Notes on a three-helix minibinder against a Clostridium DUF3343 protein

The target is a DUF3343 domain-containing protein from Clostridium, and the sequence used here may be only one domain of it. The binder is a 67-residue minibinder. Everything reported below about structure and binding was calculated; none of it was measured at the bench.

Target sequence: MAYYNNDNKEYIVVFQSYNGAIYLYNKLLRERCKAEIISTPCRISAGCTQSIKFKCEYMDIVQKNLKLYNIPIKGIYEIVKSNKRFNYVKIM

Starting binder sequence, the first parent: GAEAMIRLLREQKRELSREDFADFVMALYEYMRQRAKEAGGGNAKEAEEAADKMFFDVLKAVQKDDQ

Predicted starting complex, target first:
Amino acid sequence: MAYYNNDNKEYIVVFQSYNGAIYLYNKLLRERCKAEIISTPCRISAGCTQSIKFKCEYMDIVQKNLKLYNIPIKGIYEIVKSNKRFNYVKIM
Amino acid sequence: GAEAMIRLLREQKRELSREDFADFVMALYEYMRQRAKEAGGGNAKEAEEAADKMFFDVLKAVQKDDQ
């Protein structure tokens, strides 16, 4: 296989508040969106210590709900794996 | 406490549709926050934040059943 599709990329959305986090999580439960609650990585300063992890295929659903319901976020980060380590790159 | 909420959410997740479970989760969250606010008195903000942290720990425990 000469090329890999990066559709397996994973992202986290980091919130300013627990209210925003639970509200988005609730909307994603209603949709057929596989989303996981995780602890916000220590390197990311945030008002909410909980984040939501999701795969690239759900990015449009996540962004749609964030915009439609005006959910305040610190950002969306790409999870980057590098030889058994995870780094977080802010993309929004 | 947290163990009772975990047990309750596991039962409801098993029995309810996706939409009804989402409604239940939100209703339980709002109930718990309101109770914390009332119990906190002059410390309502701190009580609500503690309730938030506990609720998310409960949700993380329940979601691990899928893994």

In the computed complex the binder lies against a target surface built from a helix (Tyr18 to Arg30), the loop after it (Arg32, Ala35), and strand residues Glu36, Ile37 and Ile38. The binder uses its second and third helices. On helix 2, Arg18, Phe21 and Ala22 lie along target Leu29, with Arg18 also close to target Arg32, a residue of the same charge. Binder Asp23 forms a salt bridge with target Arg30, Met26 touches target Tyr23 and Asn26, and Tyr29 hydrogen-bonds to target Asn19 while resting on Ile22. On helix 3, binder Asp52 and Lys53 lie against target Tyr18, Phe55 meets Ile22, and Phe56 reaches a wider patch that includes Tyr18, Ala21, Ile22 and Ile37. Leu59 covers target Ile22, Tyr25 and Ile37. Lys60 and Gln63 combine contact with Ile37 and hydrogen bonds, and Gln67 hydrogen-bonds to target Glu36. Helix 1 has no direct part in the interface.

The first variant carries three mutations, F21W, L59F and Q63F. In the parent sequence, Phe21 sits on target Leu29, Leu59 on Ile22, Tyr25 and Ile37, and Gln63 on Glu36 and Ile37, with a side-chain hydrogen bond to the backbone of Ile37. The combination is predicted to bind more weakly, so the parent sequence stays. Trp21 keeps Leu29, but Phe59 no longer touches Ile22, and Phe63 touches only Tyr25. A phenylalanine cannot replace the hydrogen bond that glutamine makes, which probably contributes, though the three changes cannot be separated here.

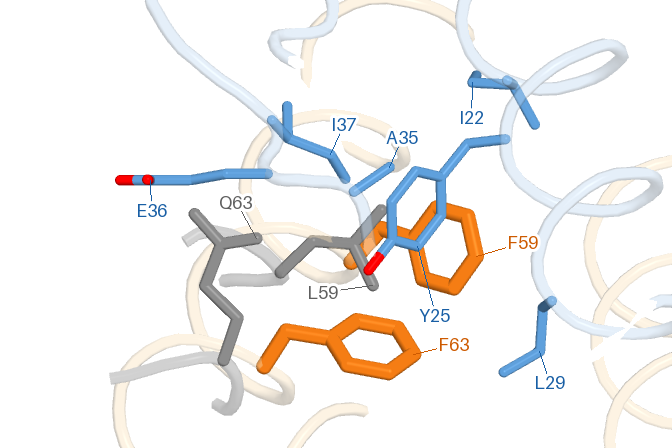
Close-up of Q63F and L59F, with the old side chains in gray, the new ones in orange and target residues Ile22, Tyr25, Leu29, Ala35, Glu36 and Ile37 in blue. Here and below, any dashes link polar atoms that lie close in one sampled model; only those that persist from model to model count as bonds in the text.

The next variant is D66S, near the end of binder helix 3. Asp66 has no steady contact with the target, so the mutation trades a charged side chain for a small polar one outside the interface. It is predicted to be tolerated, with no real change in binding, and the parent sequence is kept. Ser66 has no steady contact either, which fits the neutral result.

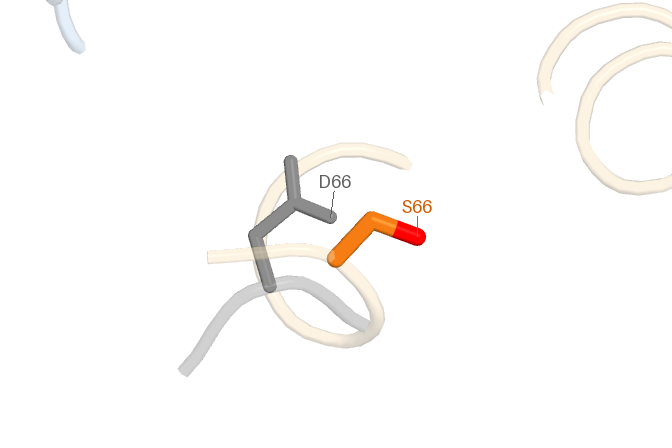
Close-up of D66S, where no target residue is close enough to be drawn.

L59N returns to the middle of helix 3. Leu59 is the binder residue that lies on target Ile22, Tyr25 and Ile37, a largely hydrophobic group. The mutation is computed to be unfavorable and is not carried forward. Asn59 keeps only marginal contact with Tyr25 and Ile37 and loses Ile22. The likely reason is that a polar amide is a poor substitute for leucine's greasy side chain against two isoleucines.

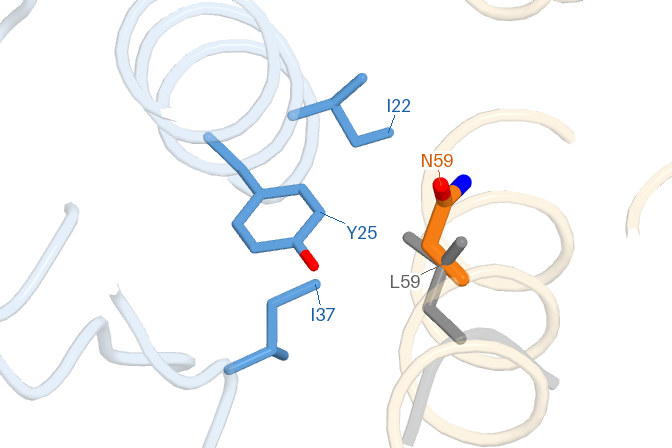
Close-up of L59N beside target residues Ile22, Tyr25 and Ile37.

A22M enlarges a small residue on helix 2. Ala22 rests on target Leu29 and Arg30, and its backbone hydrogen-bonds to target Asn26. The variant is predicted to bind about as well as the parent sequence, which therefore remains in place. Met22 keeps all of these contacts, including the backbone hydrogen bond. Around it, binder Arg18 exchanges its packing on Leu29 for a hydrogen bond to that residue's backbone, and binder Gln63 gains a hydrogen bond to Tyr25. The larger nonpolar side chain seems to be accommodated without adding anything decisive.

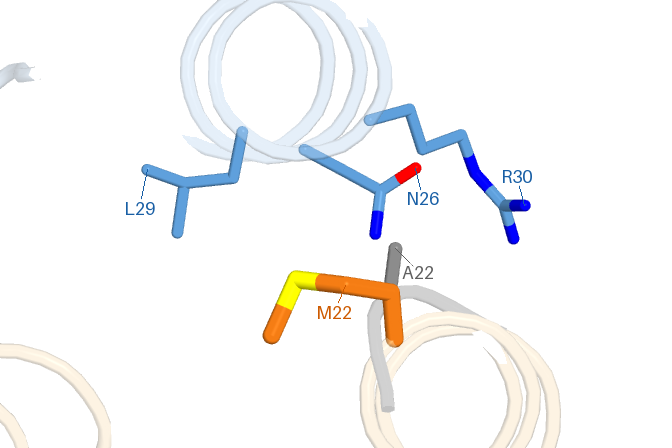
Close-up of A22M with target residues Asn26, Leu29 and Arg30.

A22E tests the same position with an acid. The starting contacts are again those of Ala22: Leu29, Arg30 and the backbone hydrogen bond to Asn26. This mutation is expected to reduce affinity, and the parent sequence is retained. Glu22 still touches Leu29 and Arg30, and its side chain hydrogen-bonds to the backbone of Arg30, but the binder's backbone hydrogen bond to Asn26 is gone. That loss may explain the difference from methionine, which preserves it. An acid near target Arg30 might look attractive on charge alone, yet here it does not pay off in the prediction.

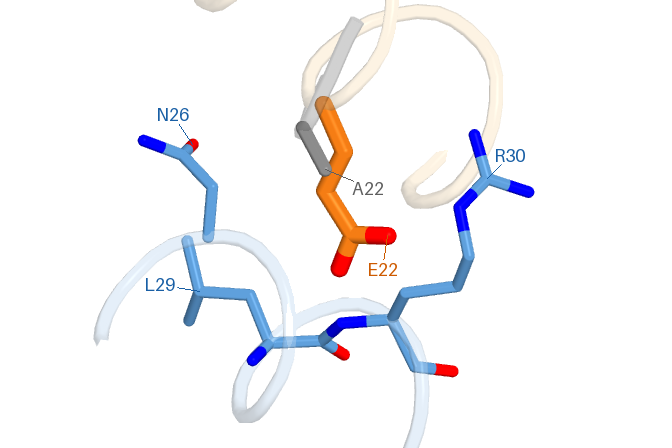
Close-up of A22E with target residues Asn26, Leu29 and Arg30.

R10V lies on helix 1, away from the target. Arg10 makes no steady contact, and the mutation replaces its positive charge with a small hydrophobic side chain. Binding is computed to be essentially unchanged, so the parent sequence stands. Val10 does not reach the target either. Some helix 3 contacts shift: Lys53 and Phe56 leave Tyr18, while Glu49 picks it up, Phe56 gains Asn19 and Lys60 gains Ile38. These gains and losses may roughly offset each other.

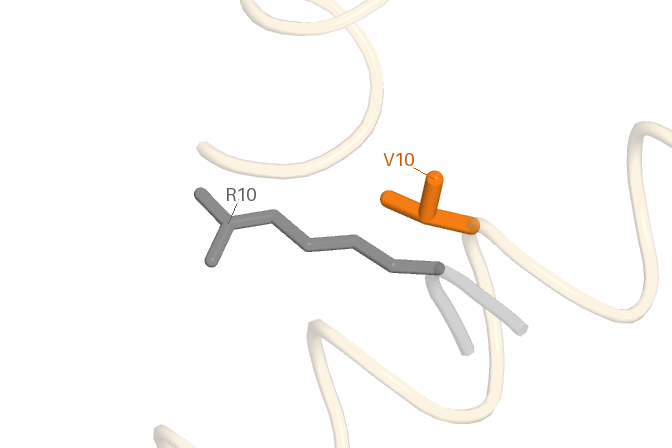
Close-up of R10V, where no target residue is close enough to be drawn.

Another triple variant combines M26Y, K53L and K60R. Met26 touches target Tyr23 and Asn26, Lys53 lies on Tyr18, and Lys60 rests on Ile37 while hydrogen-bonding to Ser39. Together the mutations are predicted to be severely damaging, and none is kept. The contact list does not show why: Tyr26 adds Ile22 to its old partners, Leu53 still covers Tyr18, and Arg60 stays on Ile37 but hydrogen-bonds to Gln50 in place of Ser39. With three changes at once, no single one can be blamed.

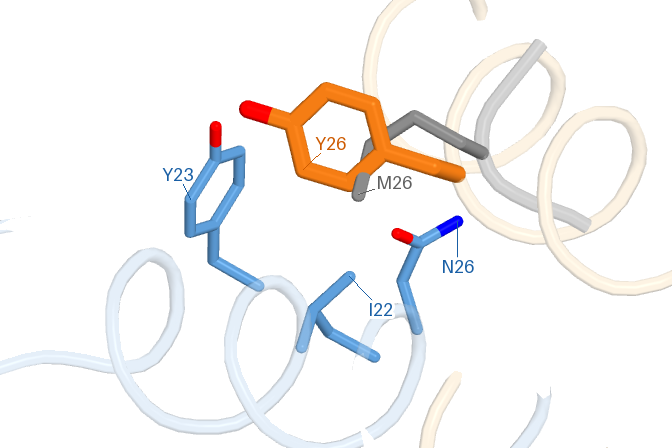
Close-up of M26Y with target residues Ile22, Tyr23 and Asn26.

L59I is a subtle test of the leucine on helix 3, since both side chains are hydrophobic and of equal size. Leu59 covers Ile22, Tyr25 and Ile37. Even so, the variant is predicted to bind more weakly than the parent sequence, which is kept. Ile59 holds Tyr25 and Ile37 but lets go of Ile22, and nearby Lys53 and Phe56 lose Tyr18, with Phe56 also losing Ala21. Because size and polarity barely change, the side chain's branching shape is the probable cause.

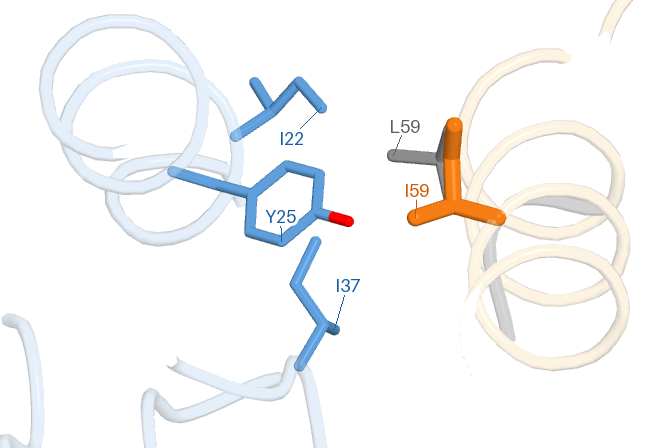
Close-up of L59I with target residues Ile22, Tyr25 and Ile37.

Y29T shortens the last contact residue of helix 2. Tyr29 hydrogen-bonds to target Asn19 and rests on Ile22. The mutation is computed to be unfavorable, and the parent sequence is unchanged. Thr29 has only a faint contact with Ile22 and no hydrogen bond to Asn19, while binder Leu59 loses Ile37. Threonine is probably too small to replace both the ring and the polar contact of tyrosine.

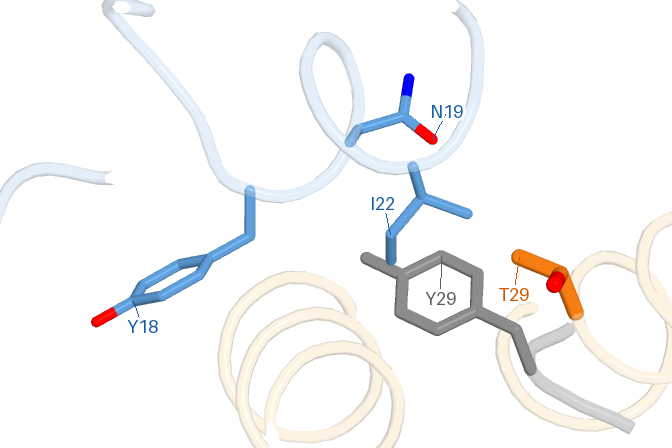
Close-up of Y29T with target residues Tyr18, Asn19 and Ile22.

D23M, F55Y and L59Y are made together. Asp23 forms the salt bridge with target Arg30, Phe55 lies on Ile22, and Leu59 covers Ile22, Tyr25 and Ile37. The variant is expected to reduce affinity by a large margin and is dropped. Tyr55 and Tyr59 both keep their predecessors' partners, and Tyr59 even gains a hydrogen bond to Asn26, but Met23 has only a weak contact with Arg30. An uncharged methionine cannot form the salt bridge, a plausible part of the loss, although the trio does not isolate it.

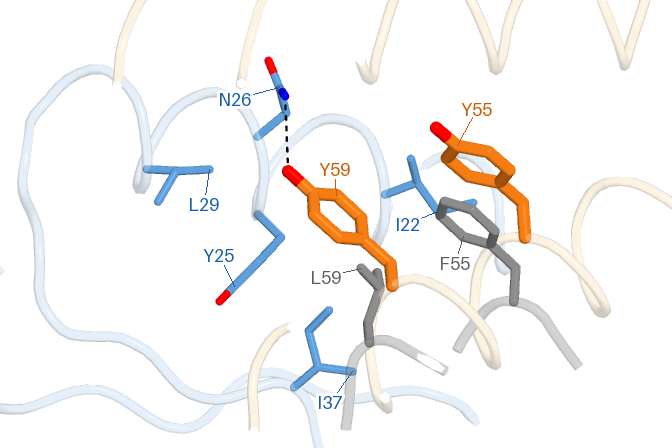
Close-up of L59Y and F55Y with target residues Ile22, Tyr25, Asn26, Leu29 and Ile37.

D52R reverses a charge at the start of the helix 3 contact surface. Asp52 lies against target Tyr18. This single mutation is predicted to be strongly damaging, and the parent sequence remains. Arg52 still touches Tyr18, but Lys53 and Phe56 lose that residue and Phe55 loses Ile22; the one gain is Lys60 on Ile38. The longer, positively charged side chain probably disturbs its neighbors.

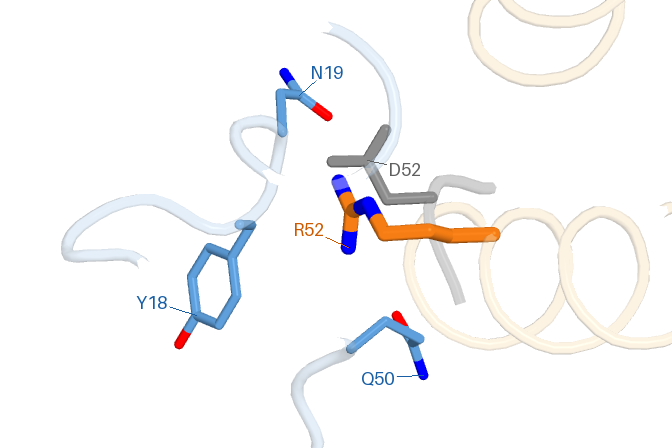
Close-up of D52R with target residues Tyr18, Asn19 and Gln50.

K13R, D57H and K60I come as a set. Lys13, on helix 1, and Asp57, on helix 3, have no steady target contact, while Lys60 rests on Ile37 and hydrogen-bonds to Ser39. The set is predicted to be advantageous, and all three mutations are carried forward as the new parent sequence. Arg13 remains clear of the target, His57 makes slight contact with Tyr18 and Ser39, and Ile60 lies on both Ile37 and Ile38. Gln63 also gains a hydrogen bond to Tyr25. Isoleucine against two target isoleucines is a sensible hydrophobic match, but the improvement belongs to the set, not demonstrably to K60I.

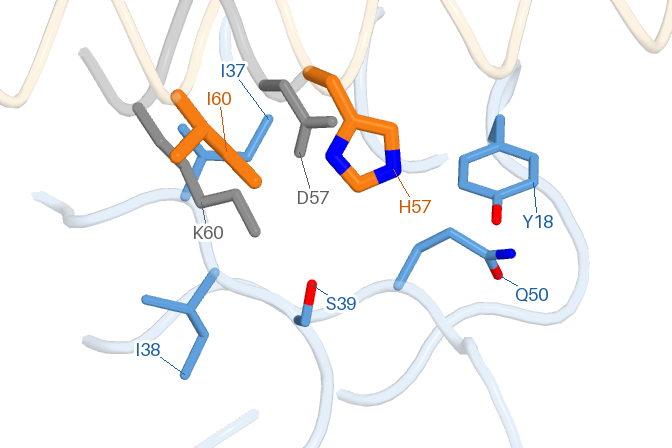
Close-up of K60I and D57H with target residues Tyr18, Ile37, Ile38, Ser39 and Gln50.

E46Q is tried on this new parent sequence. Glu46, early in helix 3, has no steady contact with the target, and the mutation removes its negative charge. The variant is computed to be neutral, so the parent sequence is not updated. Gln46 also stays out of contact, consistent with a position that matters little to the interface.

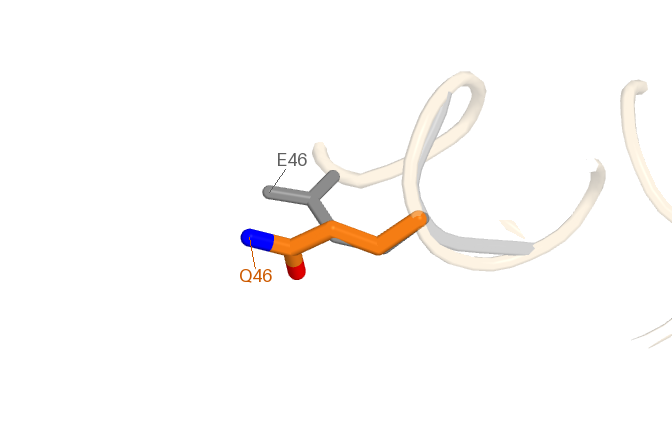
Close-up of E46Q, where no target residue is close enough to be drawn.

R18Q changes the first contact residue of helix 2. In the current parent sequence, Arg18 lies on target Leu29 and Arg32 and hydrogen-bonds to the backbone of Arg30, but it also places a positive charge near that of Arg32. The variant is predicted to bind more tightly, and R18Q joins the parent sequence. Gln18 keeps its contacts with Leu29 and Arg32 and now hydrogen-bonds to the backbone of Leu29, while binder Glu19 gains contact with Arg30. Relief of the like-charge repulsion is the likely benefit.

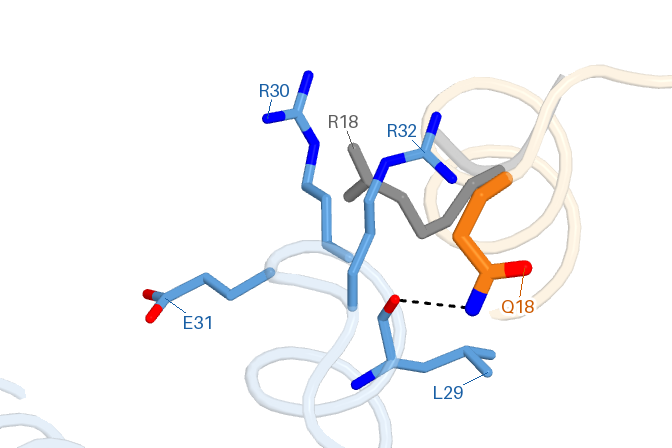
Close-up of R18Q with target residues Leu29, Arg30, Glu31 and Arg32.

D66S is repeated, now in the updated parent sequence. Asp66 still has no steady target contact. The mutation is again predicted to be tolerated, with no meaningful change, and it is not adopted. Ser66 makes no steady contact, so the earlier mutations do not appear to have given this position a role.

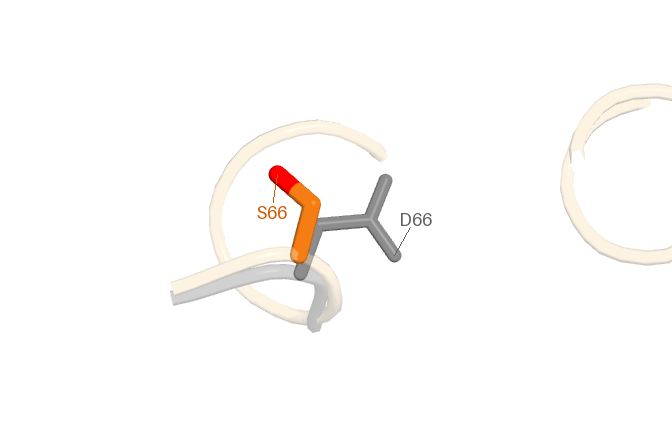
Close-up of D66S, where no target residue is close enough to be drawn.

V25L lengthens a hydrophobic side chain on helix 2. Val25 makes only slight contact with target Asn26. Predicted binding stays about the same, and the parent sequence is left as it is. Leu25 adds an equally light contact with Leu29, perhaps too little to matter.

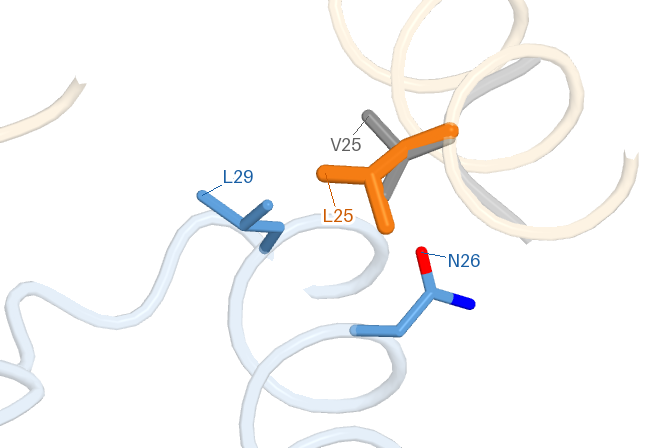
Close-up of V25L with target residues Asn26 and Leu29.

The best design overall is therefore the parent sequence after R18Q, which differs from the start by K13R, R18Q, D57H and K60I. It is predicted to bind better than the starting design, and its modelled interface is confident.

Final binder sequence: GAEAMIRLLREQRRELSQEDFADFVMALYEYMRQRAKEAGGGNAKEAEEAADKMFFHVLIAVQKDDQ

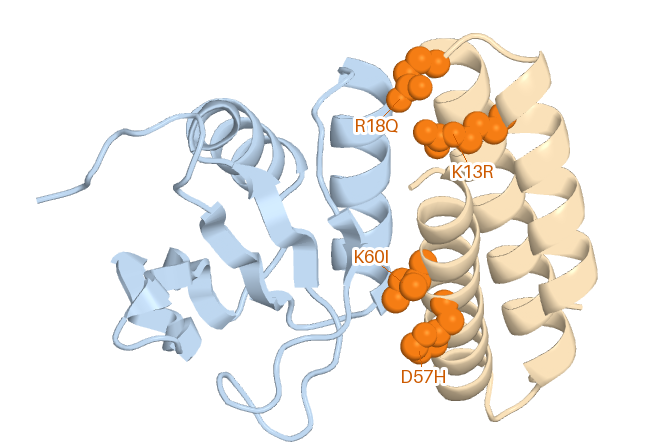
The whole final complex, with the target in pale blue, the binder in pale orange and the side chains that differ from the start shown as orange spheres.

Taken together, the predictions favor a binder that lays two helices across the target's Tyr18 to Arg30 helix and reaches the strand residues Ile37 and Ile38. Binder position 59 is the most thoroughly tested. It favors leucine over Asn59 and Ile59 as single changes, and Phe59 and Tyr59 appear only in losing combinations. Position 29 favors tyrosine, which offers both a ring for Ile22 and a hydrogen bond to Asn19; Thr29 is too little. Position 22 accepts alanine or methionine but not glutamate, so a nonpolar side chain that keeps the backbone hydrogen bond to Asn26 is the safer choice.

Near target Arg30 and Arg32, charge deserves care. Neutral, polar Gln18 is favored over Arg18, and Asp23 is worth keeping for its salt bridge, though its loss was tested only alongside other changes. At position 52, aspartate is strongly preferred to arginine. Isoleucine at position 60 suits the Ile37 and Ile38 patch, but its support comes from a combined variant. Gln63 makes useful polar contacts, and replacing it with phenylalanine was unfavorable only as part of a set. Phe21, Phe55 and Phe56 supply much of the hydrophobic surface, yet none has been tested alone. Positions 10, 25, 46 and 66 tolerate the changes tried, so they offer freedom but little predicted gain. The main things to avoid are polar or reshaped replacements for Leu59, a shortened Tyr29, and added positive charge at position 18 or 52.